# Shaping a minibinder against a GFA family protein

The target is a GFA family protein from Gammaproteobacteria, possibly a single domain of it: MKQQAKCLCGKVSITVSGKPELSIVCNCTNCQRRTGSPFAAILYFPDNQVVAQSGETKSYQFRVESGNTNTTFFCPDCGSTVFFRVDLFQGQTGIAAGCFNDPDIPMPAASAWTKSKYRWVQFPEDLLLLEKQVPSHTSV

The starting design is a minibinder of 70 residues: QRAREFFSRFITDDEFEYLERSFAKSRKAFRKAFKKVMKKVRKRLDGGIDDAEARMLFFLLLLFFEQQAQ

Structure prediction before any mutation:
Amino acid sequence: MKQQAKCLCGKVSITVSGKPELSIVCNCTNCQRRTGSPFAAILYFPDNQVVAQSGETKSYQFRVESGNTNTTFFCPDCGSTVFFRVDLFQGQTGIAAGCFNDPDIPMPAASAWTKSKYRWVQFPEDLLLLEKQVPSHTSV
Amino acid sequence: QRAREFFSRFITDDEFEYLERSFAKSRKAFRKAFKKVMKKVRKRLDGGIDDAEARMLFFLLLLFFEQQAQ
């Protein structure tokens, strides 16, 4: 029932209880730059499901194009970003899925911001894709 | 419209447009509108929606509308 996520060196950890409210993949360029990876895999938990947190973190806050603020929390010793909070999802803690080191982490509900998805990345065929809709210049 | 097809499994086009307009106003307006729409969805005799599905739908709609606004 409890799951623990850790930074690379293990000094920062966060423990959650229960199931996440959302499992998601984000292909946006901010997530790509933050992780150094083609996409970020994130689990979101209600704050009241965060049952323990250990180790000192530093934070980095930035504004996305919509004006919302995202705050990342990382280990100052090894640099791993373990958890974050985003204005879009008030009352939620986002946790980097890879920091759980658990291949049974819930399947993503969707892949978002696919406009910047790397071409060689392929997700399961039935995975929901959240794409920005093109203006209606193709008529019915 | 893979996303719109998915949402149409739960909400009507009118409900989707109502939620879209509410998102454009504020997060608070969206949350209130979502609660109203979910009451209608749960009253339908065609299968309803459980609490976990409703919460997932809430966040997926937020992501979808956020992406459209950029």
């Amino acid at each position: 029932m409890k799951q623990q996520a850790k930074c690379l060196c293990g000094k920062v950890s966060i423990t959650v209880s229960g199931k996440p409210e959302l499992s998601i993949v984000c292909n946006c360029t901010n997530c790509q730059r933050r992780t150094g990876s083609p996409f970020a895999a994130i689990l979101y938990f209600p704050d009241n499901q965060v049952v323990a947190q250990s180790g000192e973190t530093k934070s980095y806050q930035f504004r996305v194009e919509s004006g919302n603020t995202n705050t990342t929390f990382f280990c100052p010793d090894c640099g791993s970003t373990v958890f974050f909070r985003v204005d879009l999802f008030q009352g939620q803690t986002g946790i980097a899925a890879g920091c759980f080191n658990d291949p049974d982490i819930p399947m993503p509900a969707a892949s978002a911001w696919t406009k910047s998805k790397y071409r060689w990345v392929q997700f399961p065929e039935d995975l929901l894709l959240l794409e920005k809709q093109v203006p209606s210049h193709t008529s019915v | 419209q893979r996303a719109r097809e998915f949402f149409s499994r739960f909400i009507t086009d009118d409900e989707f447009e109502y939620l879209e307009r509410s998102f454009a106003k504020s997060r608070k307006a969206f949350r209130k509108a979502f609660k109203k729409v979910m009451k209608k969805v749960r009253k339908r005799l065609d299968g309803g929606i459980d609490d976990a599905e409703a919460r997932m739908l809430f966040f997926l709609l937020l992501l979808f509308f956020e992406q459209q606004a950029q």

The site on the target combines strand residues, including E21, L22, I24 and Y44, with several loops. One loop carries the polar S66 and N68, another the hydrophobic L88 and F89, and another W113, while a long stretch runs from E125 to Q133. The binder meets this surface mainly through helix 4, with helix 1 reaching target L128.

All structures and binding outcomes here come from prediction, so they are plausible estimates and not measurements. Each trial makes substitutions in the working design, the best one so far, and is compared with it.

## The end of helix 4 and the neighboring helices

What happens with E66G/Q70E, near the binder's C terminus? Predicted binding is reduced. Binder E66 hydrogen-bonds to target S66 and N68 and rests against L88 and W113, whereas glycine hardly reaches the target. Binder E70 stays beside target E65 and W113 without the hydrogen bonds of Q70, and binder Q68 loses its bonds to the target backbone. Glycine may both remove contact surface and loosen the helix, though either substitution could be responsible.

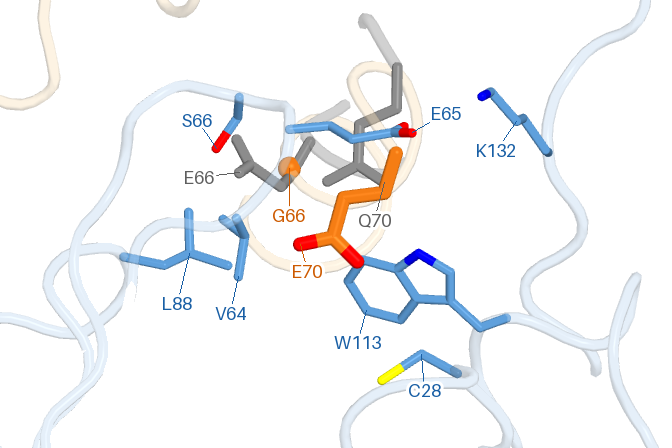
E66G/Q70E near target E65, S66, L88 and W113, with old side chains in gray, new ones in orange and target residues in blue. These views use one predicted model apiece and draw its polar contacts as dashes; the text follows the consensus of the predictions, so the two can differ.

Does F6Y, in helix 1, make a difference? Predicted binding is essentially unchanged, and the substitution is not kept. Either ring lies against target L128, which suggests that the added hydroxyl matters little to this contact.

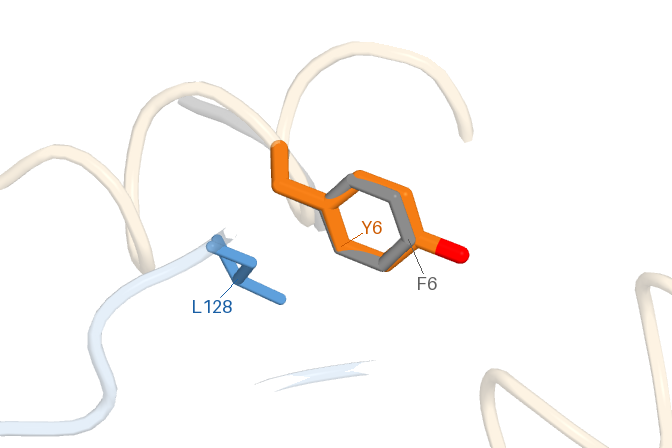
F6Y beside target L128.

How does R27I fare in helix 3? Predicted affinity stays about level, so R27 remains. The arginine only grazes target N68 and L88, while isoleucine settles against L88. The hydrophobic pairing is chemically sensible but brings no evident gain.

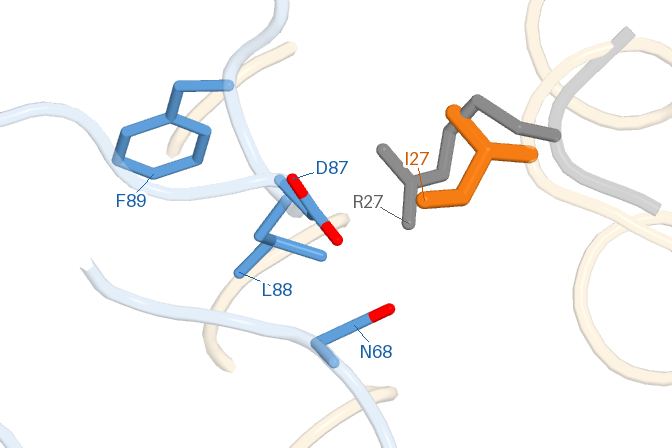
R27I with target N68, D87, L88 and F89.

## Helix 4 along the target's loops

What follows from F6Q/Q68E, in helices 1 and 4? The result is a poorer predicted binder. Binder Q6 still meets target L128, but E68 has no lasting contact, whereas Q68 hydrogen-bonds to the backbone of target E131 and Q133. Unlike glutamine, glutamate cannot donate a hydrogen bond to a backbone carbonyl. That may explain the decline, although losing the ring at position 6 could also contribute.

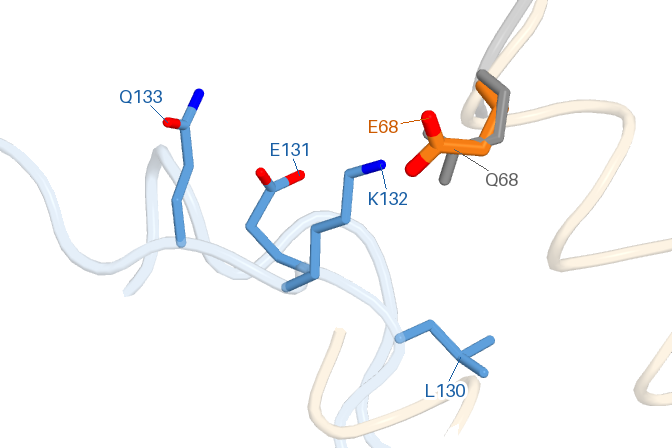
Q68E beside target L130, E131, K132 and Q133.

And R4K/F64L, in the same two helices? Predicted binding is about the same, and neither is kept. Binder position 4 only brushes target Q133 with either side chain. Leucine at 64 gives up the ring's contact with Q133, while binder F7 and R27 gain contacts with target L130 and Q90, respectively, perhaps in compensation.

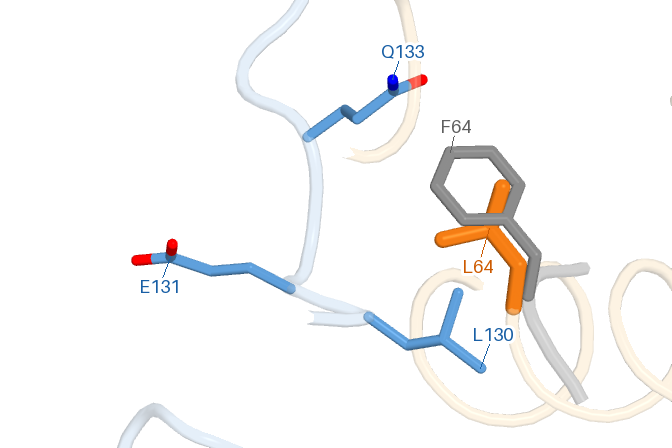
F64L near target L130, E131 and Q133.

What does the adjacent pair E66Q/Q67F do in helix 4? It leaves predicted affinity roughly unchanged and is not adopted. Binder Q66 keeps the hydrogen bond to target N68 and the contact with L88. Binder F67 cannot make the bonds of Q67 to the target backbone, but it still lies against W113 and E131, so nonpolar contact may stand in for them.

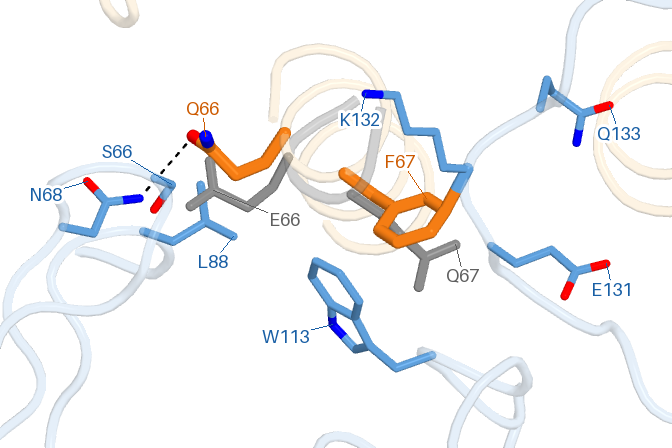
E66Q/Q67F with target S66, N68, L88, W113 and E131.

How does the design respond to R55F/Q70M, in helix 4 and the tail beyond it? Predicted affinity decreases sharply, and the binder can no longer be placed reliably. In the working design, R55 forms a salt bridge with target E21, and Q70 hydrogen-bonds to target W113. Neither nonpolar replacement can do the same, which is a plausible cause, but their effects cannot be separated.

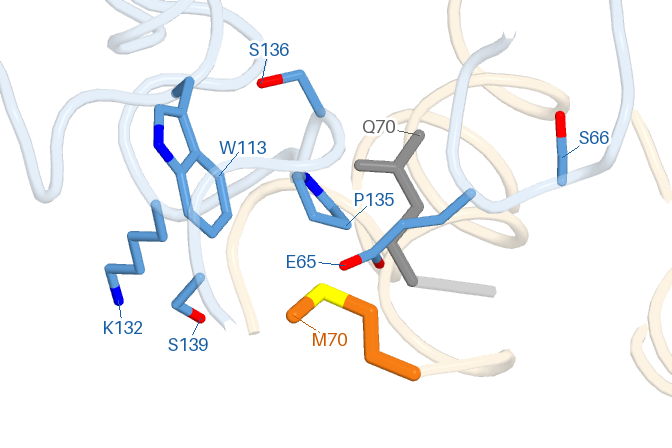
Q70M near target E65, S66, W113 and K132.

What does F64L do alone? Predicted binding hardly moves, and F64 stays. Leucine only skims target L130, E131 and Q133, binder F7 again reaches L130, and binder Q68 loses its bond to the E131 backbone. The aromatic ring at 64 appears dispensable.

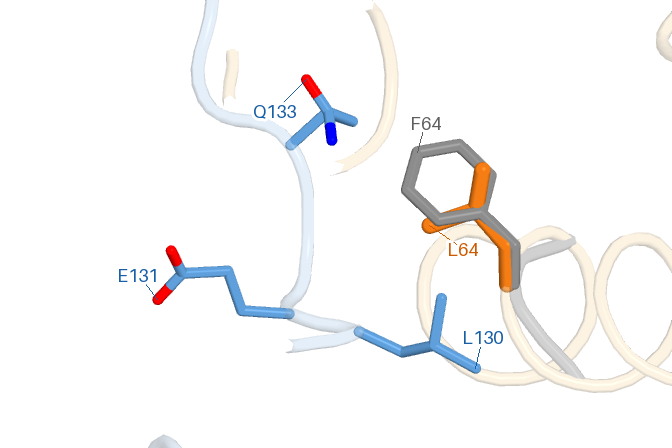
F64L beside target L130, E131 and Q133.

## Around target L88 and F89

What is the effect of L63W, in helix 4? Predicted binding is greatly reduced. Binder L63 nestles among target I24, F89, W113 and L130, and with tryptophan no dependable bound arrangement emerges. The large indole ring probably does not fit this enclosed space.

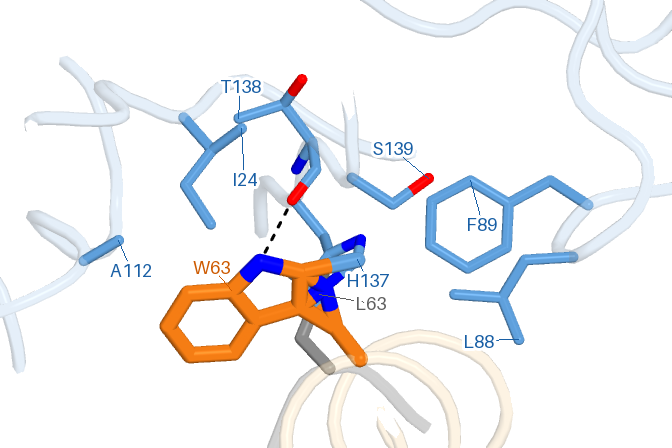
L63W with target I24, L88, F89 and A112.

Does F64Y/E66D shift the balance? Predicted affinity is much as before, so the working design stands. Binder Y64 touches the target only lightly. Binder D66, though shorter than glutamate, still hydrogen-bonds to target S66 and N68 and contacts L88, which may be why it is tolerated.

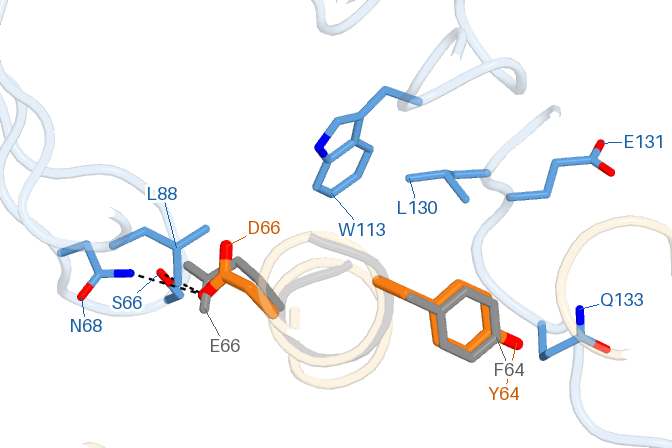
F64Y/E66D among target S66, N68, L88, L130 and Q133.

What comes of M56I/L62F, both in helix 4? This is a far poorer predicted binder. Binder position 56 shifts from target A109 to E21, and position 62 trades target F89 for S66 while keeping L88. Binder F59 exchanges target E21 and Q92 for Y44 and L88, and binder L63 leaves target I24. Such widespread changes suggest that the branched isoleucine, the larger ring or both disturb how the helix sits.

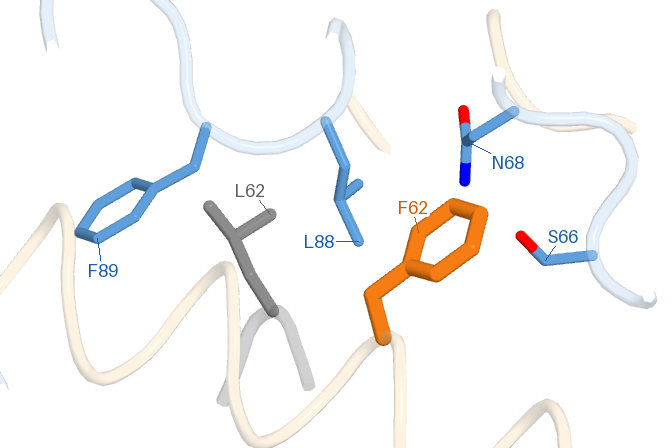
L62F near target S66, N68, L88 and F89.

## The binder's N terminus and the surface around target W113

How does Q1M/Q67I, at the N terminus and in helix 4, turn out? Predicted binding is improved, and both substitutions enter the working design. Where binder Q1 scarcely reaches target Q133, M1 forms backbone-to-backbone hydrogen bonds with target L127 and L129. Binder I67 gives up the glutamine's hydrogen bonds but fits against target W113, L130, E131 and K132. Binder L60 and F64 also gain contacts with target L128 and L130, respectively. Backbone pairing and broader hydrophobic contact could each help, so neither substitution can take sole credit.

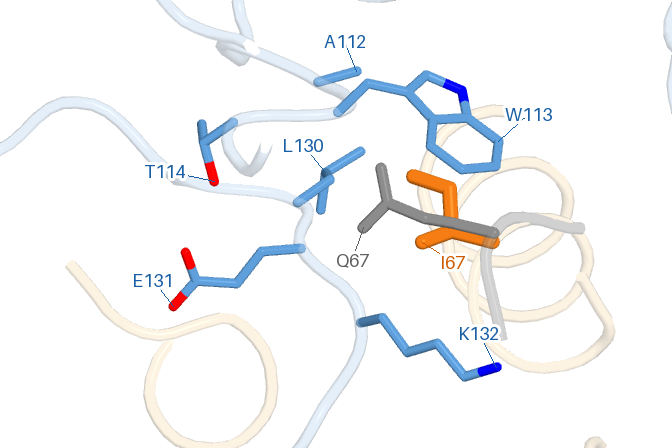
Q67I with target W113, L130, E131 and K132.

What if the same positions become positively charged, with M1K/I67R? Predicted affinity decreases steeply, and the complex has no trustworthy arrangement. The backbone pairing of binder M1 and the fit of I67 against target W113 and L130 are both at stake. Arginine may be costly to bury there, especially near target K132, but the lysine could matter too.

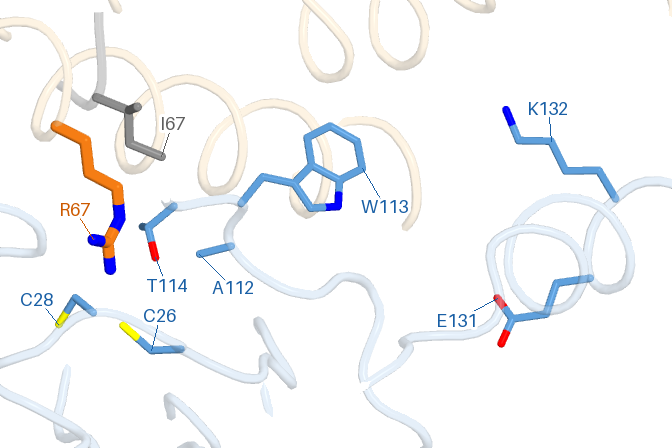
I67R near target A112, W113, E131 and K132.

What about a negative charge in helix 4, with L63E? Predicted binding is about unchanged, and L63 is retained. Glutamate loses the leucine's contact with target I24, keeps L130 and adds a hydrogen bond to W113. That bond may offset the cost of placing a charge here. Taken with L63W, this suggests that the position is more sensitive to bulk than to polarity.

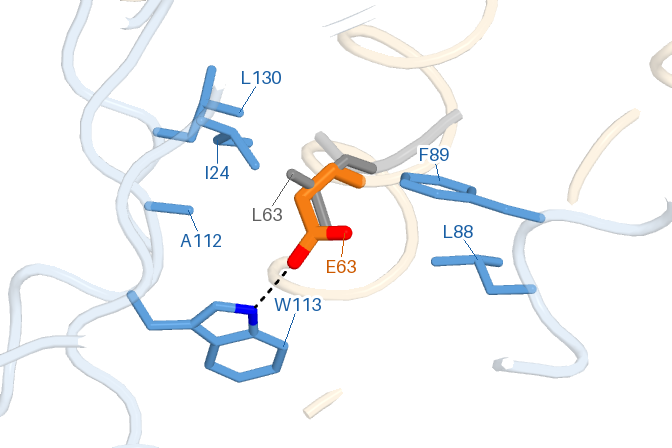
L63E among target I24, F89, W113 and L130.

Does R4Q/E66Q, which removes charges from helices 1 and 4, matter? Predicted affinity holds roughly steady, and the pair is set aside. Binder position 4 loses its faint touch on target Q133. Binder Q66 still leans on target L88 but here lacks the hydrogen bonds to S66 and N68, so those bonds seem not to be essential.

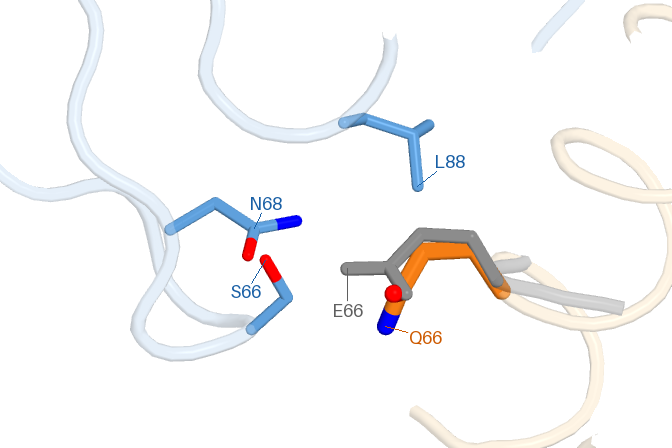
E66Q beside target S66, N68 and L88.

## The target's strands and the binder's helix 1

What happens when helix 4 receives F59M? Predicted affinity increases, and M59 joins the working design. Binder F59 contacts target E21, F89 and Q92, and methionine keeps these while adding L22 and Y44. Its flexible, unbranched side chain probably follows this surface more closely than a rigid ring can. Nearby, binder L63 moves from target I24 to L88.

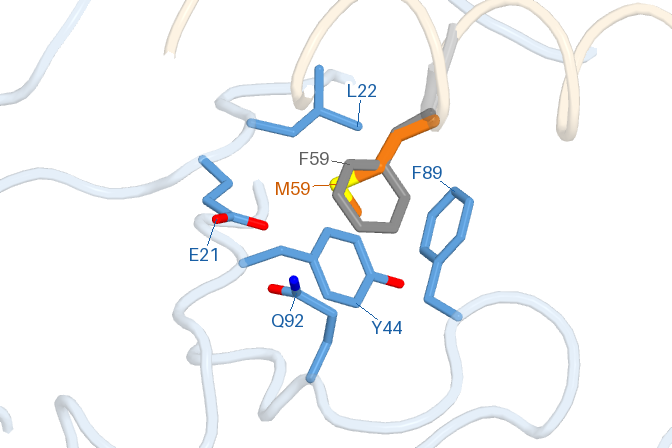
F59M with target E21, L22, Y44, F89 and Q92.

How does A3P/F6Y play out in helix 1? Predicted binding is effectively unchanged, and neither is carried forward. Binder P3 sits against target L128, which alanine only grazes, and Y6 keeps the phenylalanine's contact with that residue. Proline is often tolerated near the start of a helix, which may apply here.

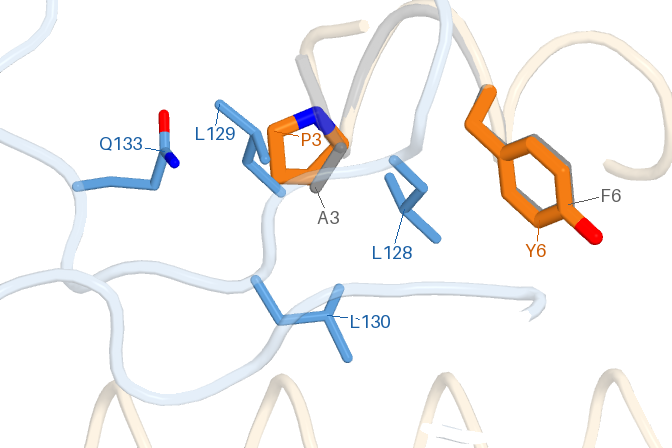
A3P/F6Y near target L128, L129, L130 and Q133.

Where does A3D/M59I lead? Predicted binding is strongly reduced. Binder I59 keeps target L22 and F89 but loses E21, Y44 and Q92. Binder D3 gains a hydrogen bond to target Q133, while binder M1 loses its backbone bond to target L129. Isoleucine may lack the reach of methionine, and aspartate may disturb the N-terminal pairing, with the share of each unknown.

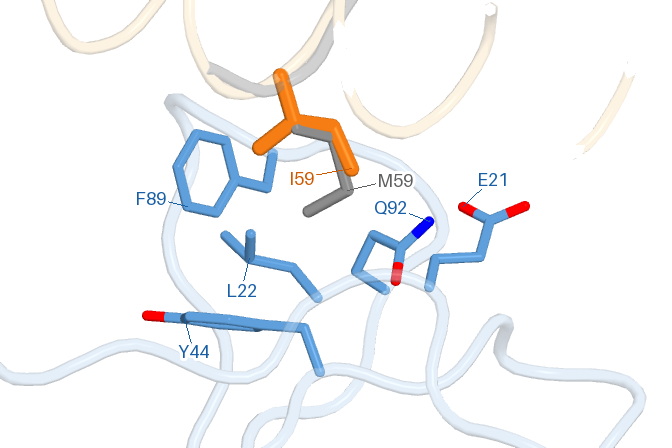
M59I among target E21, L22, Y44, F89 and Q92.

## The interface as a whole

The best design carries Q1M/F59M/Q67I and is a far better predicted binder than the start, with a confidently modelled interface.

Its sequence is: MRAREFFSRFITDDEFEYLERSFAKSRKAFRKAFKKVMKKVRKRLDGGIDDAEARMLFMLLLLFFEIQAQ

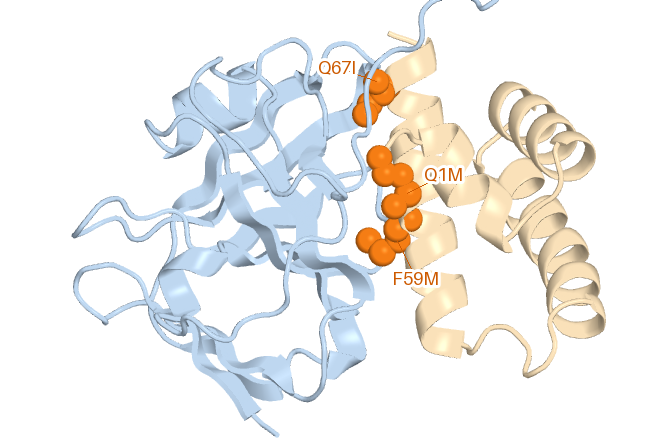
The whole final complex, with the target in pale blue, the binder in pale orange and the side chains of Q1M/F59M/Q67I as orange spheres.

The predictions favor a largely hydrophobic face on helix 4, with side chains of the appropriate shape. Binder position 59 does best with flexible methionine, reaching target L22, Y44 and F89. Leucines suit positions 62 and 63 beside target L88, although 63 also accepts glutamate. Isoleucine at 67, against target W113 and L130, is favored together with methionine at 1, whose backbone pairs with the target's long loop.

Around this face, the predictions favor keeping binder R55 for its salt bridge to target E21 and binder Q68 for its hydrogen bonds to the target backbone, though the evidence for both comes from paired substitutions. Binder position 66 accepts glutamate, aspartate or glutamine, and positions 4, 27 and 64 tolerate the replacements tried.

The clearest thing to avoid is tryptophan at binder position 63. The paired trials also caution against glycine at 66 with glutamate at 70, glutamine at 6 with glutamate at 68, nonpolar residues at 55 and 70, isoleucine at 56 with a ring at 62, positive charges at 1 and 67, and aspartate at 3 with isoleucine at 59.